# Fitting a minibinder to a hydrophobic patch on DhaL

Exposed methionines next to lysines and arginines pose a mixed problem: a binder must cover greasy side chains while accommodating the positive charges beside them. This run addressed such a site, largely helical, on the dihydroxyacetone kinase subunit DhaL from a Sebaldella species. All structures and binding outcomes here were computed, not measured.

Target sequence: MNEINETFLELLEKISDAIIENESMLTELDRKIGDSDHGINMKRGFEAVKKEIDTYKDIPISDILTKCAMTLITNVGGASGPLYGTAFMKAGMELKGKSNEEVLQNEVLYEAFSAAVKGVKDRGKAEIGDKTMIDVLEPVMEEFGKFQNCKDKRQIMEHLEEVGREKLEYTKMIAAKKGRASYLGERSIGTEDPGACSSYIILKTIKDNLK

Starting minibinder, 74 residues: MDRKQLRIKLRRLGRILNRIEDDDDDDDWVMFPDMYIPDDKLTDEQLERAFNFLVAEAKDAVDVDFEEELEEAP

The predicted pose of the binder on its target:
């Protein structure tokens, strides 16, 4: 197995573990402003991904991402399944035909991340300020776009993680305009958005597990 | 919709979406190769989630009503 693929699969396993380990916290956030199942749903999906990782050892990263997408779509319930499924699907499709060396290029990663964010926005009909995962993902994508000439991936990811943390905190201060939380109106203020939080966990895990 | 119908329609959707992607001048289209769906291991609910997702993707990707094509073989 190619070293780049092996590193990617190790990262995918770390992401899966991080989501699974945070099930209770994500479900508690969702209990306060939603229907108390975000963490449970995300755990179920990433447990399924983790069981399949060994089958990914000799396939392109683009195919790994699209297979993960379908696993998440079929195993994560609620709105998060289609949204995370779209993110992984669009990123994987953007990487189709790229070599492993090309996938490491910031421009290529940016295009894949941008495709994922656009897909999530389109499917969720969400904009900045609606109190969704977009409030983390889109600002992080925009900041990554500013670093296309930087070769220090650790420096990039440290900055992106800081932006993601700040934007997750921002979701605490706004009223939900989408999803079940929107029925609470101003009562949704004071709690971080669960989808934004799970997106931030993924980002932090990538930063923490750079090689 | 029963399980056999869901599987047939999933394969038709995959072909519809792949046909759109094979149009060689547009990278914005959704592409679904024959995807790994472990259909022997999925519950009816899981298959329905896959179907609903792909229907939504097809509606965003095409400017014509593909639903008649889902009901009929080529």
């Amino acid at each position: 197995m190619n070293e780049i693929n092996e590193t990617f699969l190790e990262l995918l396993e770390k992401i899966s573990d991080a989501i699974i380990e945070n099930e209770s916290m994500l479900t508690e956030l969702d209990r306060k402003i939603g229907d108390s199942d975000h963490g449970i749903n995300m755990k179920r999906g990433f447990e399924a991904v983790k069981k399949e990782i060994d089958t990914y050892k000799d396939i392109p990263i683009s195919d790994i991402l699209t297979k993960c997408a379908m696993t998440l779509i079929t195993n994560v319930g609620g709105a998060s399944g289609p949204l995370y499924g779209t993110a992984f699907m669009k990123a994987g499709m953007e990487l189709k035909g790229k070599s492993n060396e090309e996938v490491l290029q910031n421009e290529v990663l940016y295009e894949a991340f941008s495709a994922a964010v656009k897909g999530v926005k389109d499917r969720g009909k969400a904009e900045i300020g609606d109190k969704t995962m977009i409030d983390v993902l889109e600002p992080v994508m925009e900041e990554f776009g500013k670093f296309q000439n930087c070769k220090d991936k650790r420096q990039i990811m440290e900055h992106l993680e800081e932006v993601g943390r700040e934007k997750l905190e921002y979701t605490k201060m706004i009223a939900a305009k989408k999803g079940r939380a929107s029925y609470l109106g101003e009562r949704s203020i004071g709690t971080e958005d669960p989808g934004a939080c799970s997106s931030y966990i993924i980002l932090k895990t990538i930063k923490d597990n750079l090689k | 919709m029963d399980r056999k119908q869901l599987r047939i329609k999933l394969r038709r959707l995959g072909r519809i979406l792949n046909r759109i992607e094979d149009d060689d001048d547009d990278d914005d289209w959704v592409m679904f190769p024959d995807m790994y769906i472990p259909d022997d291991k999925l519950t009816d609910e899981q298959l329905e989630r896959a179907f609903n997702f792909l229907v939504a993707e097809a509606k965003d990707a095409v400017d014509v009503d593909f639903e008649e094509e889902l009901e009929e073989a080529p």

Initially, the binder's second helix laid Val30, Met31, Phe32 and Met35 across target Met70, Met89 and Met93, while its third contributed Gln46, Arg49, Phe53 and Glu57. A script made each variant by editing the incumbent, the best binder so far.

## 1. Q46L, F53K

Binder Gln46 had touched target Thr74 and hydrogen-bonded to Asn75; binder Phe53 had nestled among target Ile73, Pro82, Thr86 and Arg123. The variant was predicted to associate less readily than the incumbent, and could not be placed reliably. Lysine probably suited that largely nonpolar niche poorly, though leucine also forfeited a hydrogen bond.

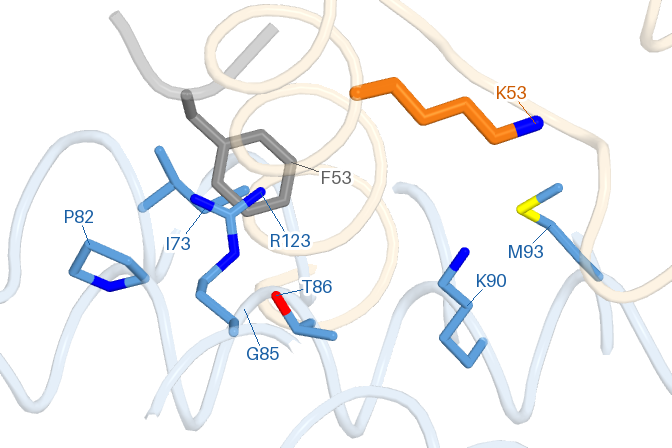
F53K overlaid on the earlier pose, with the old side chain gray, the new orange, and target residues including Ile73, Pro82 and Arg123 blue. Throughout, dashed lines are the polar contacts of just the one model drawn; a bond that most other predictions lack is treated as absent in the text.

## 2. Y36K, E57F

Binder Tyr36 had no stable contact, whereas Glu57 formed salt bridges with target Lys90 and Arg123. The computed verdict was neutral, so the incumbent stayed. The new phenylalanine lay against target Met89, Lys90 and Met93, perhaps repaying the lost charge pairs with nonpolar contact.

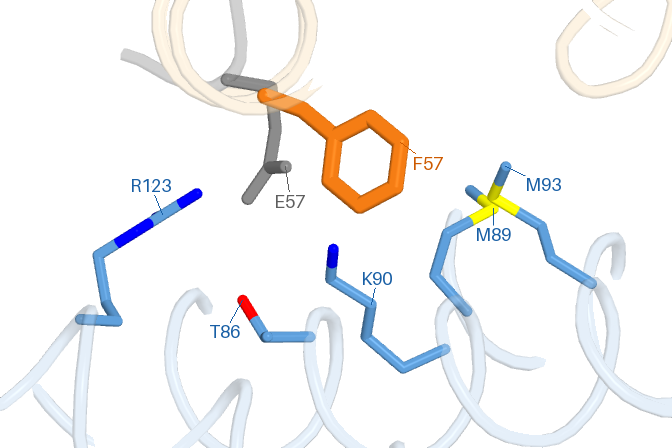
E57F beside target Met89, Lys90, Met93 and Arg123.

## 3. F32Y, Q46M, F53L

Binder Phe32 had rested on target Met89, Gln46 on target Thr74 and Asn75, and Phe53 in its niche. Carrying these edits, the binder was impaired in predicted binding. No dependable pose emerged. Leucine may have been too small to replace the ring, but either accompanying edit could share the blame.

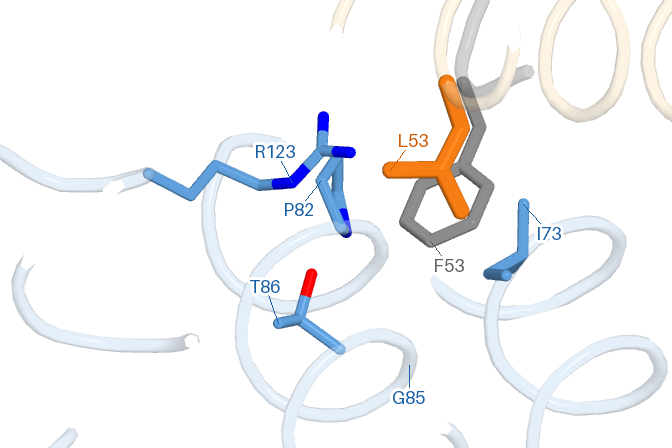
F53L overlaid on the earlier pose, with target Ile73, Pro82, Thr86 and Arg123.

## 4. A50G, F53Q

Binder Ala50 had grazed target Met70, Ile73 and Thr74, one turn from binder Phe53. The modelled advantage went to the incumbent, and the variant's placement was uncertain. Glycine may have loosened the helix, while polar glutamine probably made a poor substitute for the ring.

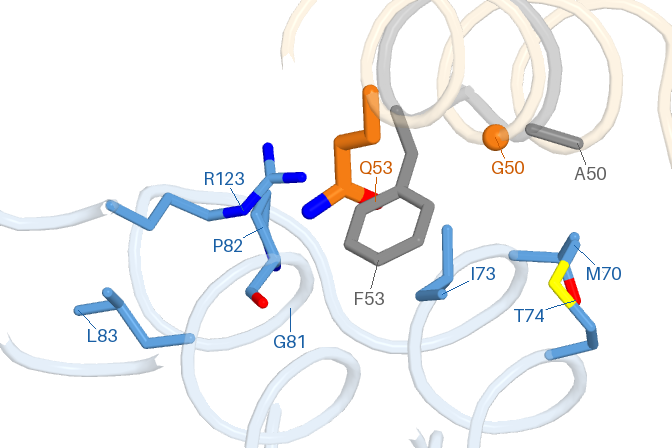
F53Q and A50G overlaid on the earlier pose, near target Met70, Ile73 and Pro82.

## 5. D26E, D60L

Neither binder aspartate had engaged the target consistently. The prediction was a gain of affinity, and both edits were carried forward. Binder Leu60 now leaned on target Arg123, while binder Glu26 stayed free. Arginine's aliphatic stem can accept a hydrophobic partner, making leucine the likelier contributor, although it was not tested alone.

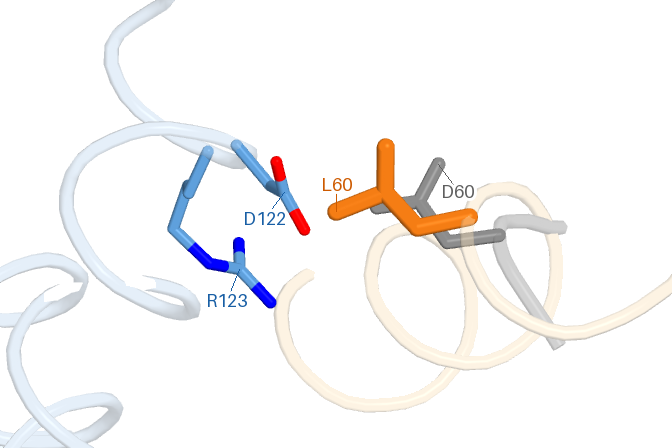
D60L beside target Asp122 and Arg123.

## 6. I8R, D27A, T43S

Binder Ile8, in the first helix, and loop residues Asp27 and Thr43 had no lasting contacts. This variant was predicted to associate about as readily as the incumbent and was not kept. Binder Met31 picked up target Lys96, but the edited residues remained unengaged, plausibly explaining the tie.

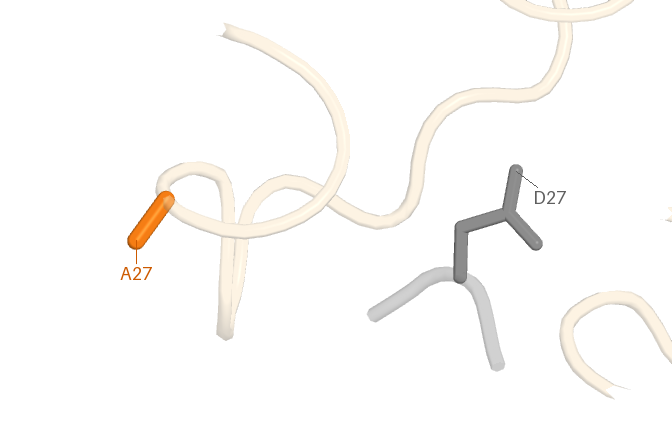
D27A, with the old binder overlaid on the new pose and no target residue close enough to draw.

## 7. M31F, Y36W, Q46R

Binder Met31 had brushed target Met93, Tyr36 was unengaged, and Gln46 hydrogen-bonded to target Asn75. The computed verdict was unfavorable. Binder Phe31 reached target Met89, which binder Glu57 stopped touching; Arg46 hydrogen-bonded to target Thr74 instead, and the tryptophan found no partner. Competition for the methionine or the redirected hydrogen bond may have been responsible.

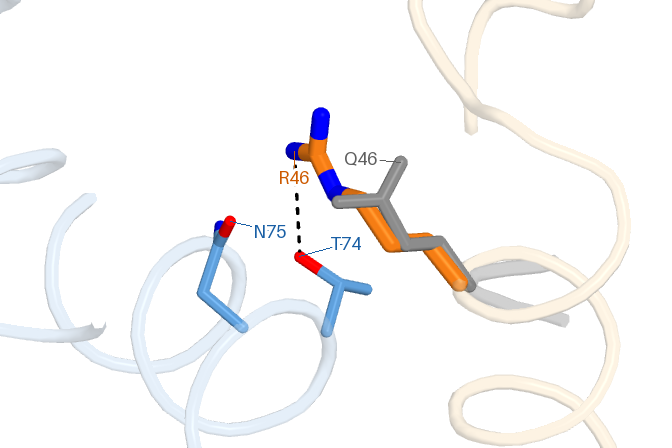
Q46R beside target Thr74 and Asn75.

## 8. D27A, P38E, A61D

Binder Asp27, Pro38 (second helix) and Ala61 (third helix) had all lacked stable contacts. With these edits, predicted binding was greatly improved, and the variant became the incumbent.

The binder repositioned. Its Asp61 formed a salt bridge with target Lys90, its Asp28 formed another with target Lys96, and its Trp29 covered target Met89 and Met93. Binder Ala27 skimmed target Met93, while binder Glu38 stayed free. Pairing the lysines while covering the methionines probably drove the gain, though no single edit can be credited.

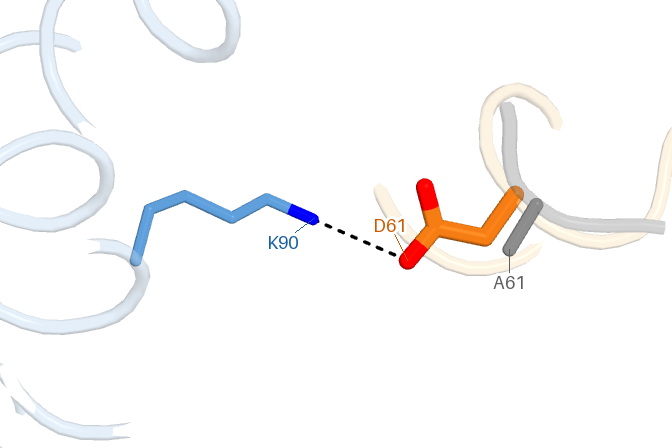
A61D beside target Lys90.

## 9. D34W, E45Q

Binder Asp34 and Glu45, on the second and third helices, had no regular target partners. The predicted advantage went to the variant, which became the incumbent. Neither replacement made a lasting contact, so the contacts left this gain unexplained.

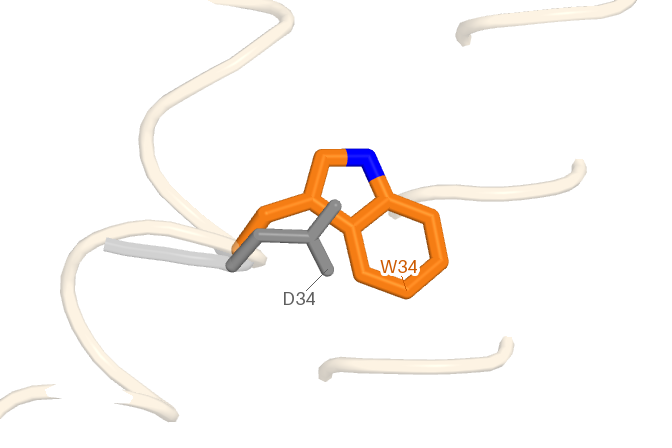
D34W, with no target residue close enough to draw.

## 10. Y36K, A56H

By now binder Tyr36 lay against target Met70 and Thr74, hydrogen-bonding to the methionine's backbone. Binder Ala56 just reached target Arg123. A large loss of affinity was predicted. Binder Lys36 found no partner, His56 pressed on target Arg123, and the pose moved, separating binder Asp28 from target Lys96 and binder Trp29 from target Met89. Both the missing ring and the added bulk were plausible causes.

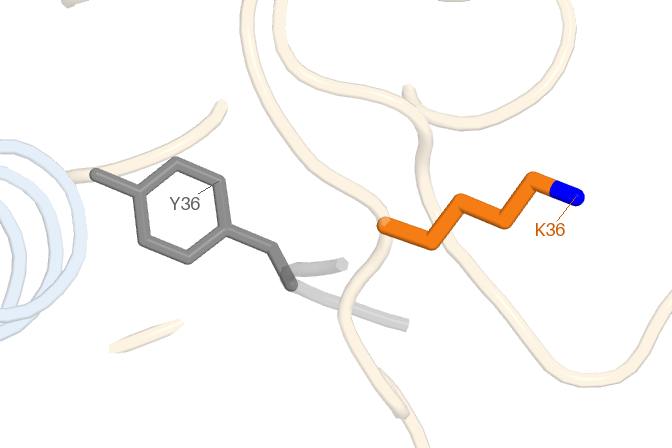
Y36K, with the old binder overlaid on the new pose and no target residue within drawing range.

## 11. Y36K, L54I, E57F

Binder Tyr36 had held target Met70 and Thr74, Leu54 was free, and Glu57 touched target Met89 while bridging Lys90 and Arg123. The variant was predicted to associate far less readily. In a shifted pose, binder Lys36 was unengaged and Phe57 met target Met89, Lys90 and Met93. Y36K and E57F had been tolerated in variant 2, suggesting that the newer pose depended more on the original residues.

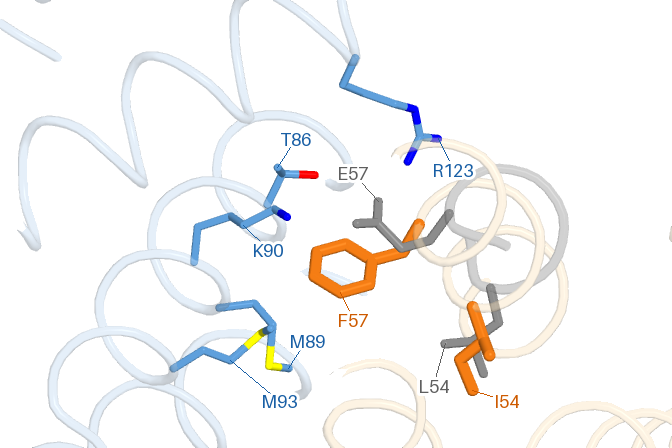
E57F and L54I, with target Met89, Lys90, Met93 and Arg123.

## 12. P33K, A50M, E72P

Binder Ala50 had lightly touched target Ile73 and Thr74; binder Pro33 and Glu72 had no persistent contacts. The modelled verdict was strongly unfavorable. The new methionine contacted target Met70, Ile73 and Thr74, but the binder slid, gaining a salt bridge to target Lys90 and losing the one to Lys96. The methionine may have acted as a wedge, although the proline changes could also have altered the backbone.

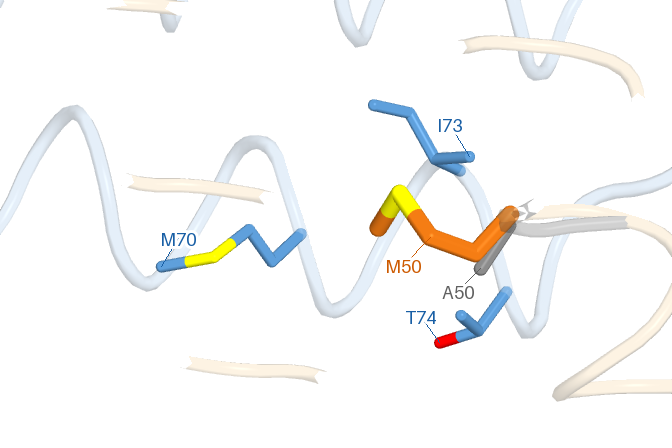
A50M beside target Met70, Ile73 and Thr74.

## 13. I8R, R49N, E57F

Binder Arg49, despite nearby target Arg44, had hydrogen-bonded to the backbone of target Thr74 and touched Gly77. Binder Glu57 held its salt bridges, and Ile8 was free. So edited, the binder was severely impaired in predicted binding. Its Asn49 only grazed target Ile73, its Phe57 traded charge pairing for packing, and its Phe53 lost target Arg123. The third helix had probably lost support on both sides of Phe53.

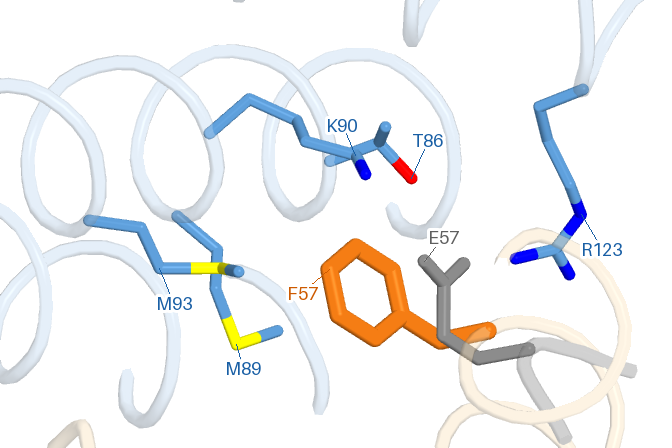
E57F among target Thr86, Met89, Lys90, Met93 and Arg123.

## 14. D39L, A56H

Binder Asp39 had sat unengaged in a loop, and Ala56 had skimmed target Arg123. The computed advantage lay heavily with the incumbent. Binder His56 hydrogen-bonded to that arginine, yet the pose changed, and binder Asp28, Trp29 and Phe32 each lost packing. With the new leucine free, crowding by histidine seemed the likelier cause.

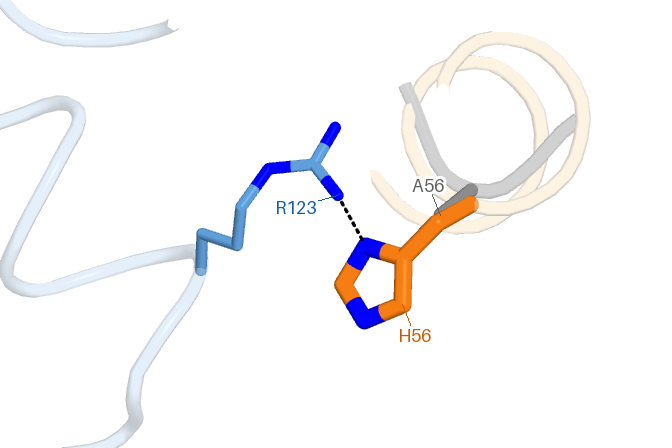
A56H beside target Arg123.

## 15. R49H, E57D, L60H

Binder Arg49 had gripped target Thr74, Glu57 had bridged target Lys90 and Arg123, and Leu60 had covered that arginine. The predicted loss of affinity was large, with no trustworthy pose. Aspartate kept the charge but may have lacked the reach, and the histidines probably reproduced neither arginine's length nor leucine's greasiness.

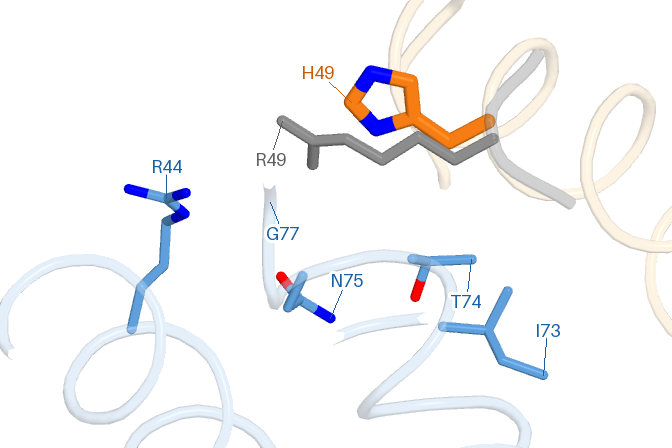
R49H with target Arg44, Ile73, Thr74, Asn75 and Gly77.

## 16. V30L, A56H

Binder Val30 no longer had a stable contact, and Ala56 lay at the edge of target Arg123. The variant was predicted to associate less readily. Binder Leu30 stayed free and His56 hydrogen-bonded to the arginine, but binder Leu60 lost that residue and Asp61 lost its bridge to target Lys90. Histidine apparently displaced more useful interactions.

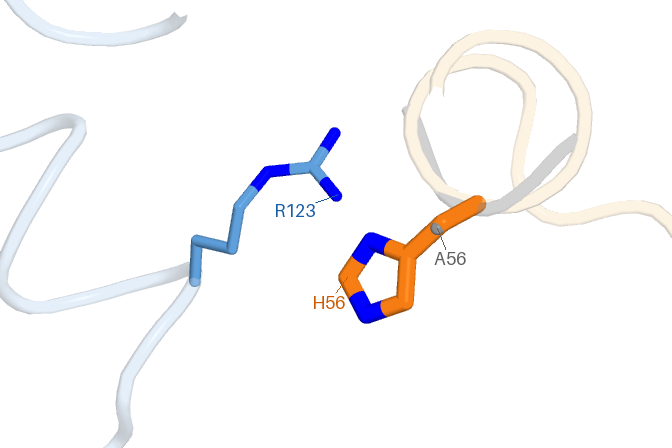
A56H with target Arg123.

## 17. Y36K, A56H, E57F

Binder Tyr36 had engaged target Met70 and Thr74, Ala56 had brushed target Arg123, and Glu57 had paired with target Lys90 and Arg123. The predicted verdict was sharply unfavorable. The binder shifted, placing its His56 on the arginine and its Phe57 on target Met89 and Met93. These contacts presumably could not repay losing the tyrosine and the salt bridges, including that to target Lys96.

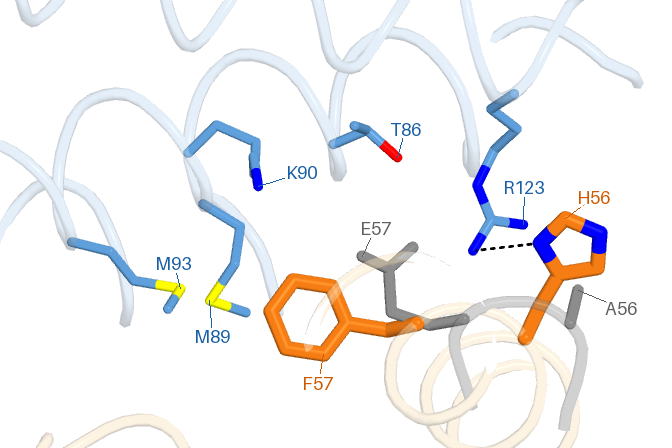
E57F and A56H near target Met89, Lys90, Met93 and Arg123.

## 18. A50M, A56H

Both binder alanines had made glancing contacts, Ala50 with target Ile73 and Thr74, and Ala56 with target Arg123. With both enlarged, modelled binding was badly impaired. Each replacement packed against the target, but binder Tyr36 lost its hydrogen bond and its contact with target Thr74, and binder Leu60 left the arginine. The alanines had probably allowed the helices to approach closely.

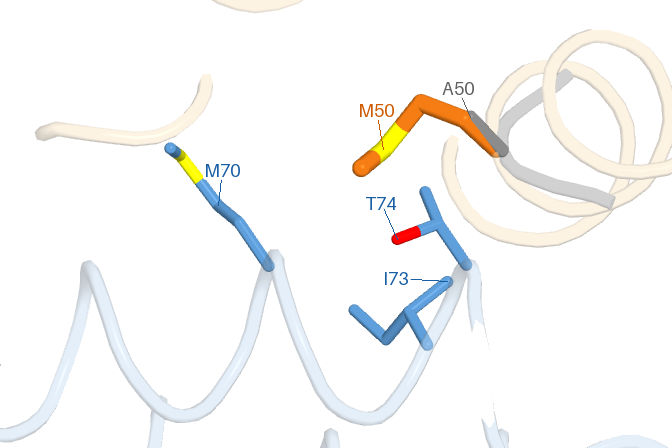
A50M with target Met70, Ile73 and Thr74.

## What this target wants

The best design was variant 9, carrying D26E, D27A, D34W, P38E, E45Q, D60L and A61D, and predicted to bind far better than the start.

Final sequence: MDRKQLRIKLRRLGRILNRIEDDDDEADWVMFPWMYIEDDKLTDQQLERAFNFLVAEAKLDVDVDFEEELEEAP

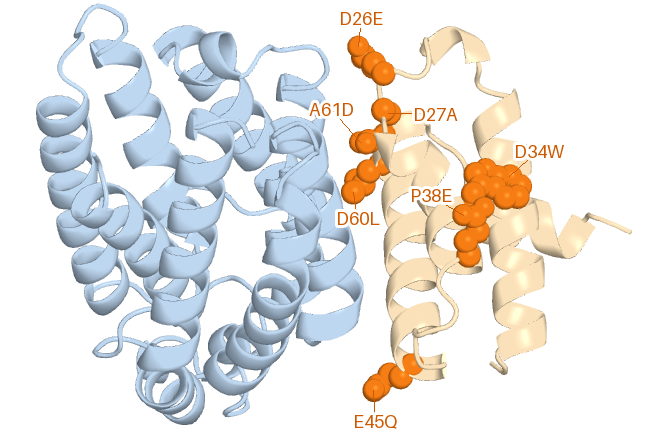
The final complex, with the target pale blue, the binder pale orange and side chains differing from the start as orange spheres.

The predictions favored a hydrophobic center: binder Phe53 among target Ile73, Pro82, Thr86, Met89 and Arg123, with binder Trp29, Phe32, Met35 and Tyr36 covering the methionines and Leu60 resting on the arginine. Around it, they favored acids at binder positions 28, 57 and 61 to meet target Lys96, Lys90 and Arg123, plus hydrogen bonds from binder Gln46 and Arg49 to target Asn75 and Thr74.

They disfavored variants that replaced binder Phe53, shortened Arg49, enlarged Ala50 or Ala56, or, in the later pose, gave up Tyr36 or Glu57. Because edits always came in groups, these preferences are inferences, but added bulk repeatedly accompanied the loss of established contacts.